A tryptophan, set beside a proline on a helical stretch, was the most distinctive residue of this site on the DUF3558 domain-containing protein. The site also included two strand arginines, an asparagine, a tyrosine and a leucine-rich N-terminal helix.

Target sequence: MRRASALLALASLLAGCSVGVPDPAAPKPANSAAGPAAPTVTPGHDAEAVAARDLPFAAGDSLAAGVPVRLSDGLRGAPGWTPGSQDVAGASEYRKADGCQATARVRVNQWPLVVPGDDKVSTEALFRYLDPSILPSYLTPETLRWGGEPDKPGPRVEVLVLDGADKAGTRASASYARLFANAGSSVYISVSCPDRAALAAARADVAARLAVLPPSS

Starting minibinder, 91 residues: GLKAKVAALWDKVAELRKGMSDREYKEYRKELKGKVSSSEEKEFLEDLFFFVANIGDVTEEQIERALRTPRNELDRALLEVVLQKVRELNQ

Backbone model:
């Protein structure tokens, strides 16, 4: 059945908005490090200090309220990886020569899942929202890069990881996530590989190269 | 203006959701997302659907914070409608 009024309303909204026409004076909606002038400074926020330190779950309140994080394009150019679609609805896709696939996604407006002051519990809520069968005990703390340069020492951000069970003839997988409660945003990385050895190598690539990017001031 | 158009879309989606099975609603959302091409439009629709489904889990303070840094004009309009809907629920 055609939903003519809903389609017309959606089309009207899109036609009356400048989102389809680049505005050189308007910044991109950007979590990029090179964004335009920072919004109003949040009291107590020090972007340089936040970027310089590890971000364990307990330190989530150091992020500026409402300012989202981003993900780097760190798997582009990594040996054996080929980028697919990039930054489509916040998601970027990558393929590896050994048959691994990765999707890295940033979402904003995650407020319904936020437990204030508790990024770890908020992240557990994100996993359960995606699949209600996922218990917190299935999730393992790990780290990703927090800014910095690929393959170099630097600050780390804590995430939770769900490791997919392997069986004969079945793909192996890992899903990484963190919901940044103060920012109202989340990162989600899914890696799927032909077998567990390929997964282990892909996870090492992710750990060394894919970064969560701190907000700039 | 744009806020009024987003509010009308919200009301329509919320009404249709009530009358649909989970399967029908999933196909409806997929159909709508398939009719737009830009990343901004797709993100807007995903956020709209998410807020409609979970409006009872959102506070005014959270949305006021989000409105300090909207991604674009469409996102601002959506967040303004969300704030309106949260305030209506709190009365």

All structures and binding effects described here were predicted by computation, and none was measured in an experiment.

In the starting model, binder helix 3 placed E46 and D47 against target R105 and R107, and F50 and F51 around target P112. Binder helix 4 lay against the tryptophan, W111, while helices 1 and 2 met the target's N-terminal leucines.

Candidate 1, E46D/D57K, was predicted to be favorable for binding and became the current lead. On binder helix 3, the shorter D46 kept the salt bridge to target R105, and position 57 still rested on target P112 despite its reversed charge. Binder K42 gained a contact with target V88. These similar contacts did not clearly explain the gain, and neither mutation could be credited alone.

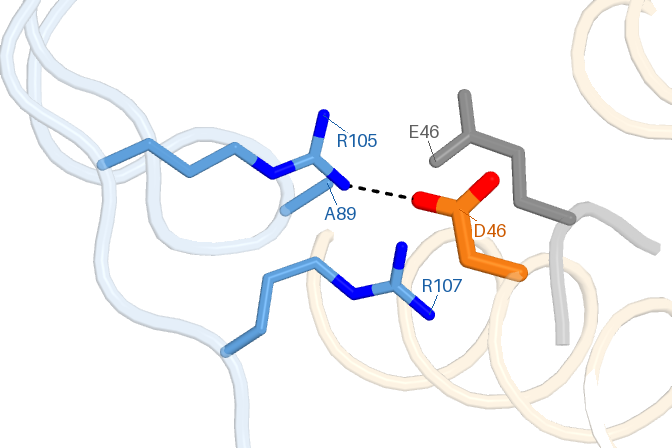
E46D with target A89, R105 and R107, showing the old side chain in gray, the new one in orange and target residues in blue. The close-ups each come from a single predicted structure, whose polar contacts are dashed; the description keeps to bonds found in a majority of the models.

Candidate 2, K5F/E31L, performed worse against the target than the current lead in the prediction and was dropped. On binder helix 1, K5 had lain against target L10, whereas F5 met L7 and A11. Position 31 on helix 2 made no lasting contact in either form. The binder shifted, losing its K42 contact with V88 and its D46 salt bridge to R105, which may have outweighed the new hydrophobic packing.

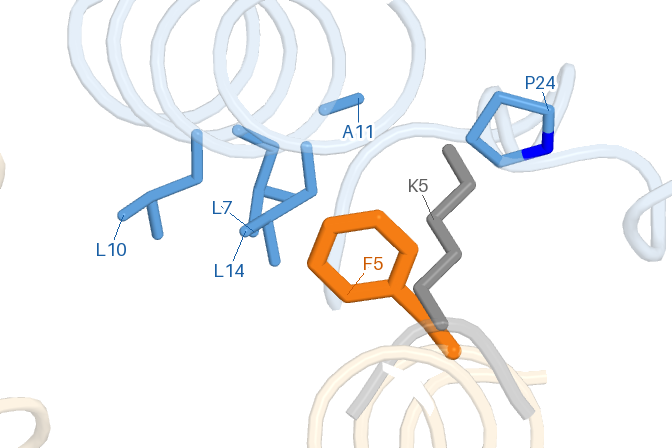
K5F with target L7, L10, A11 and L14.

Model output for candidate 3, F51R, showed severely impaired binding, and the mutation was discarded. F51 on binder helix 3 had covered target N109 and P112. The arginine instead hydrogen-bonded to target Y138 and the S133 backbone and leaned on L135, with the binder in a different pose. A flexible, charged side chain was probably a poor substitute for an aromatic face against the proline ring.

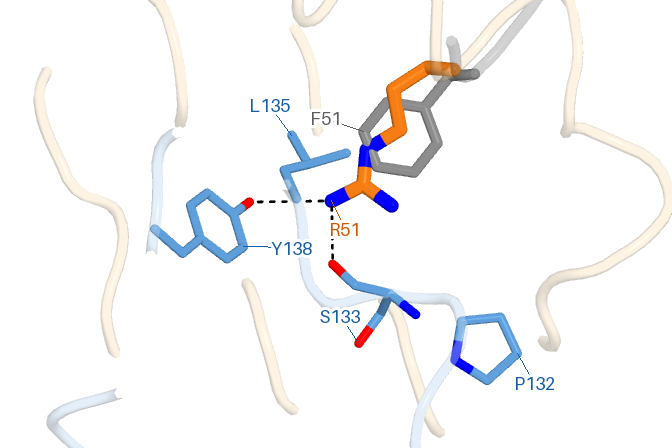
F51R with target P132, S133, L135 and Y138, the old binder overlaid on the new pose.

Candidate 4, F50L, was evaluated for binding, and the computed call was favorable, making it the current lead. Leucine at this helix 3 position kept the phenylalanine's target partners, Q110, P112, L113 and Y129. As the pose adjusted, binder K26 gained hydrogen bonds to the backbone of target Y129 and L130, while binder S39, K42 and K57 lost their respective contacts with D87, V88 and P112. The smaller hydrophobe may have let the binder settle more comfortably toward Y129.

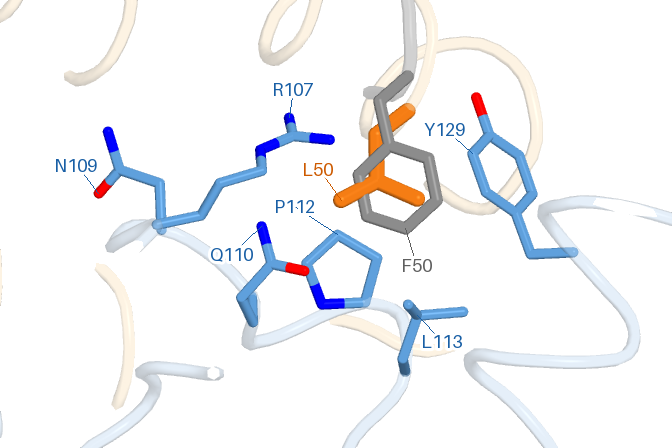
F50L among target Q110, P112, L113 and Y129.

The predicted verdict on candidate 5, A4D/K5E, was essentially unchanged binding, so the current lead stayed. On binder helix 1, position 4 had no stable target contact before or after. K5, which by now rested on target L14, gave way to a glutamate that only grazed L7, L10, A11 and L14. The lysine's packing apparently contributed little.

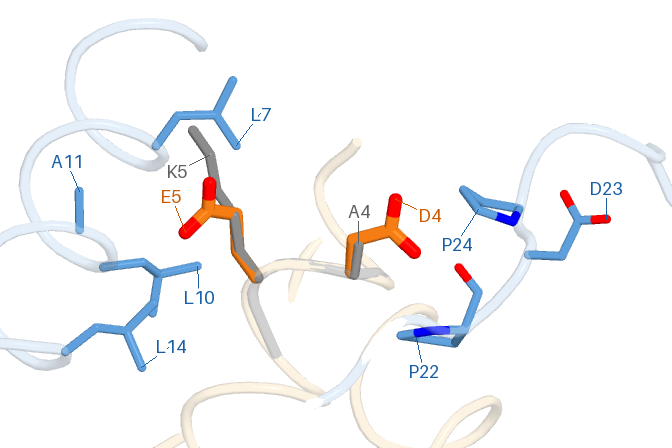
A4D/K5E with target L7, L10, A11 and L14, the old binder overlaid on the new pose.

Candidate 6, K5Q/K26L, was predicted to be unfavorable for binding and was set aside. Binder position 5 moved from target L14 to L7 and L10. On helix 2, leucine could not donate the lysine's hydrogen bonds to the target Y129 and L130 backbone and merely brushed those residues. Binder V36 also left target A9. The lost bonds were a plausible cause, though inseparable here from K5Q and the shifted pose.

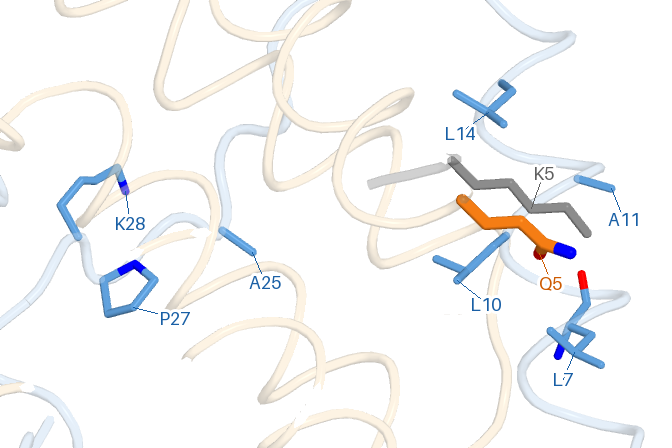
K5Q with target L7, L10, A11 and L14.

Candidate 7, K12L, was modelled as performing on par with the current lead and was not kept. K12 on binder helix 1 had bonded to the target L13 backbone and touched G16, whereas L12 sat on S5 and A6. Binder E15 and L16 picked up target R2, the former through a salt bridge, while binder L9, L32 and K35 lost contacts at L13 or L14. One arrangement along the target helix seemed about as good as another.

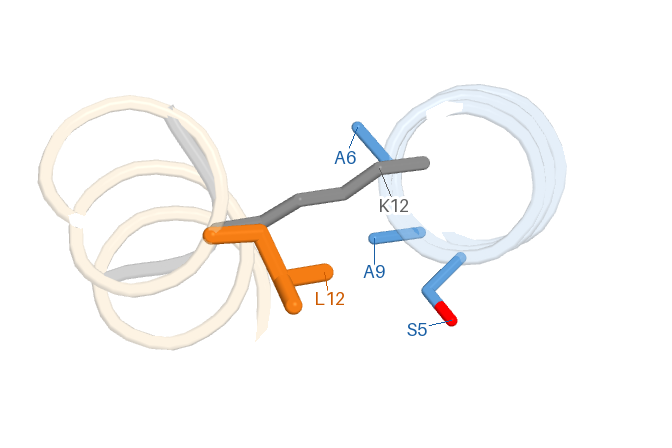
K12L with target S5, A6 and A9, the old binder overlaid on the new pose.

Model output for candidate 8, L32Q/A66Q, showed greatly improved binding, and it became the current lead. On binder helix 4, A66 had scarcely reached target N109 and W111, but the longer, polar glutamine hydrogen-bonded to W111. On helix 2, position 32 moved from target L13 to L7. In the shifted pose, binder D22 met target P132, and K26 traded its backbone bonds for a salt bridge to target D131. Both the tryptophan bond and the reseating of helix 2 may have helped, but neither mutation was tested alone.

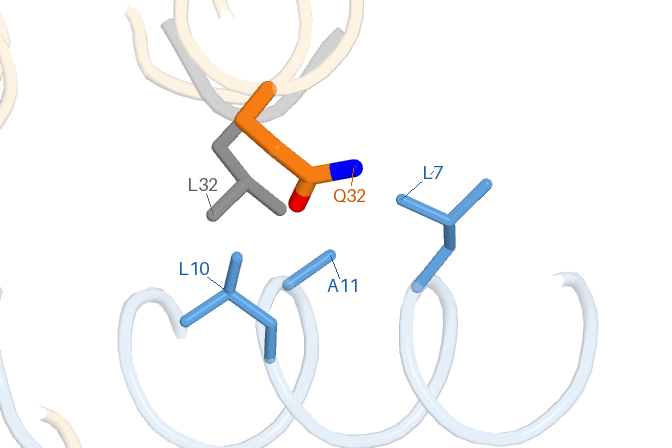
L32Q with target L7, L10 and A11, the old binder overlaid on the new pose.

Candidate 9, L16Y/E41Y, received a neutral call for predicted binding and was not carried forward. Binder L16 on helix 1 had skimmed target R3, and Y16 found no regular partner. On helix 3, position 41 swapped a faint contact with target L14 for one with L10. Binder D46 also stopped packing against target R107. Both rings were probably too peripheral to bury much surface.

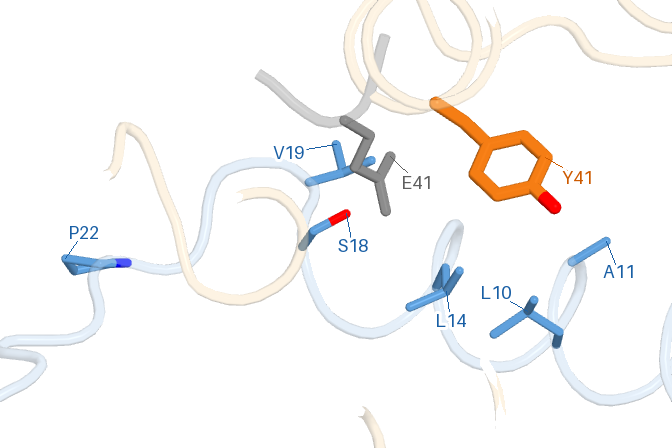
E41Y with target L10, A11 and L14.

The computed verdict on candidate 10, E40L, was about the same binding, and the current lead was retained. Although the pose moved, neither side chain at this binder helix 3 position engaged the target consistently, which likely explained why removing the charge mattered so little.

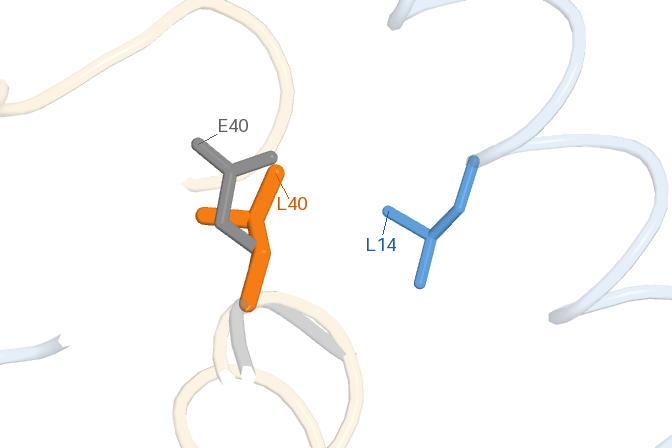
E40L with target L14, the old binder overlaid on the new pose.

Candidate 11, L9I/R29Y, was unfavorable for predicted binding and was rejected. On binder helix 1, I9 made firmer contact with target L14 than leucine had. On helix 2, however, R29 had lain against target Y129 and hydrogen-bonded to both its side chain and backbone, and Y29 kept none of this. Binder K26 returned from target D131 to the Y129 and L130 backbone, and D22 left P132. Losing the arginine's reach and hydrogen-bond donors seemed the likelier cause.

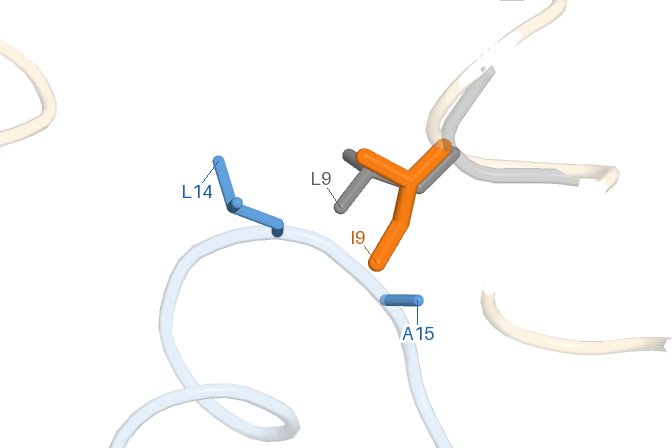
L9I with target L14 and A15, the old binder overlaid on the new pose.

Candidate 12, R29L/N72I, performed far worse than the current lead in the model and was dropped. Binder L29 lost every interaction with target Y129, while loop position 72 went from no persistent contact to a glancing one with target P22. The binder's D22 contact with P132 and K26 salt bridge to D131 disappeared again. Two different replacements now pointed to R29 as an anchor, although each came with a second mutation.

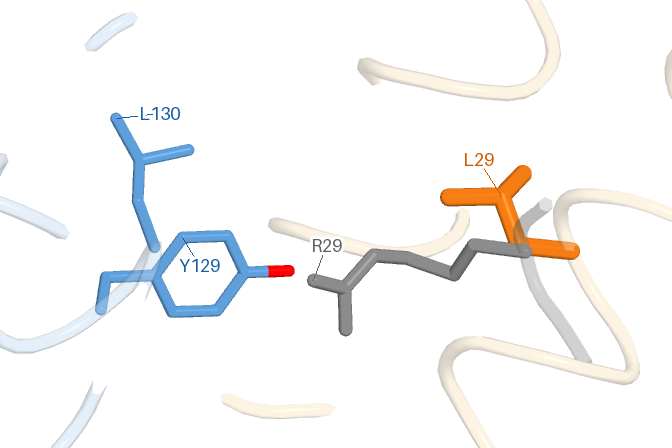
R29L with target Y129 and L130.

Model output for candidate 13, K26L/R65I, showed largely unaltered binding, so the current lead stood. Binder L26 kept target P132 but lost the D131 salt bridge. On helix 4, I65 kept target A65 but not G66. Binder Q66 now packed against target W111 and directed its hydrogen bond to the N109 backbone instead, and V58 also met W111. These gains may have offset the losses, or the losses may simply have been minor.

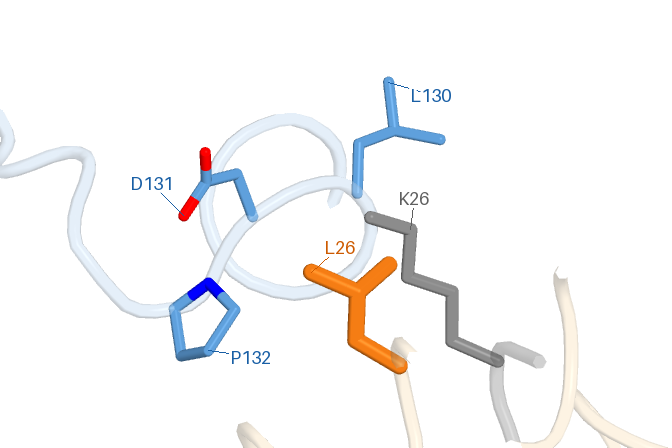
K26L, from the K26L/R65I pair, with target L130, D131 and P132.

Candidate 14, K26L alone, was evaluated, and the predicted call was neutral, so it was not adopted. The binder gave up its salt bridge to target D131, and the leucine made only marginal contact with L130, D131 and P132. That bridge therefore looked dispensable, and its loss was unlikely to explain candidates 11 and 12. The decline in candidate 6 may have reflected K5Q, or the different bonds K26 made in that earlier pose.

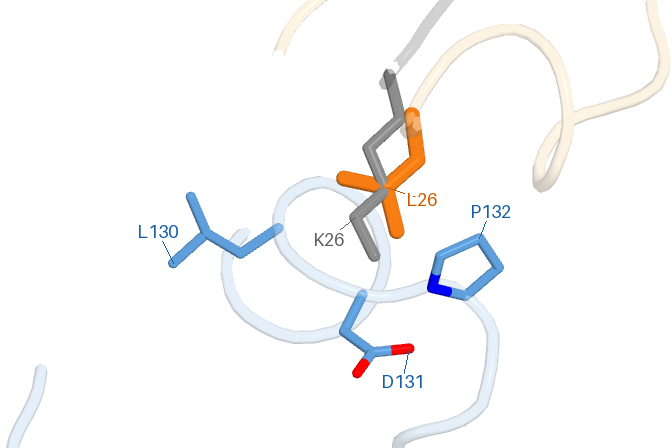
K26L alone with target L130, D131 and P132.

The modelled verdict on candidate 15, Q32H/D47L, was reduced binding, and the pair was not kept. On binder helix 2, H32 lost the contact with target L7. On helix 3, L47 still touched target N109 but could form neither the aspartate's hydrogen bond to it nor the salt bridge to R107. Binder D46 also lost target R105, while E43 took up bridges to both arginines. A hydrophobe probably suited this polar patch poorly, though Q32H may have shared the cost.

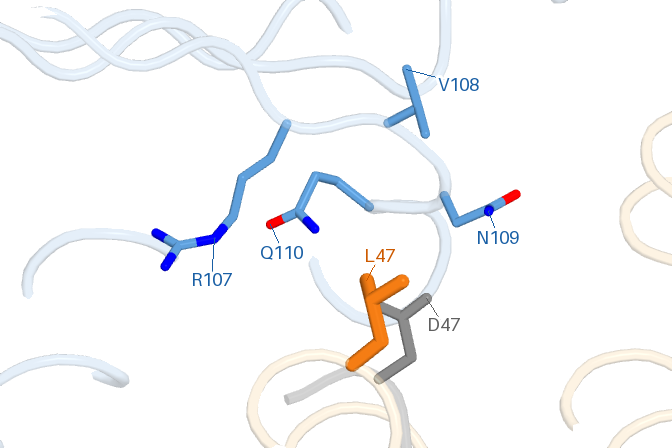
D47L with target R107, V108, N109 and Q110.

The best design overall was candidate 8, which carried L32Q/E46D/F50L/D57K/A66Q and ranked far above the start in predicted binding.

Final sequence: GLKAKVAALWDKVAELRKGMSDREYKEYRKEQKGKVSSSEEKEFLDDLFLFVANIGKVTEEQIERQLRTPRNELDRALLEVVLQKVRELNQ

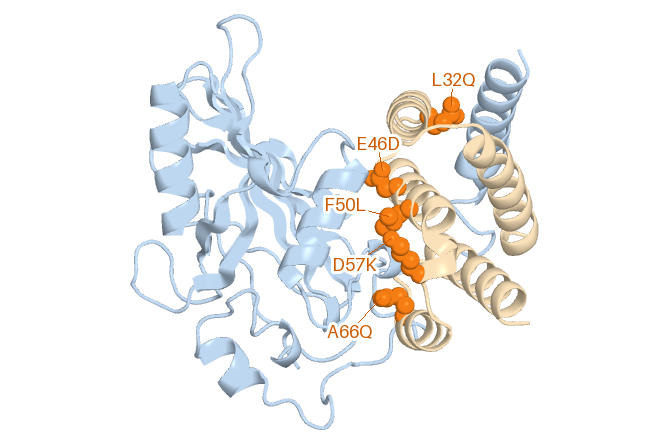
The whole final complex, with the target in pale blue, the binder in pale orange and the side chains of L32Q/E46D/F50L/D57K/A66Q as orange spheres.

The final interface was confidently modelled and centered on binder helix 3. There the predictions favored hydrophobic side chains around target P112: leucine over phenylalanine at 50, and phenylalanine over arginine at 51. Beside them they favored short acids, with D46 facing target R105 and D47 engaging R107 and N109. On the flanks they favored arginine at binder position 29 to hold target Y129, and the glutamine pair at 32 and 66, facing target L7 and W111. The evidence for the acids and the flanks came from paired mutations, and K57 was carried along without a demonstrated role.

The predictions argued against putting a positive charge at binder position 51 or replacing the charged, hydrogen-bonding groups at 29 and 47 with more hydrophobic ones. Changes at 12, 16, 26, 40, 41 and 65 toward hydrophobic or aromatic side chains brought no expected gain. What they favored was a snug nonpolar center, bordered by polar side chains that reached specific partners on the target.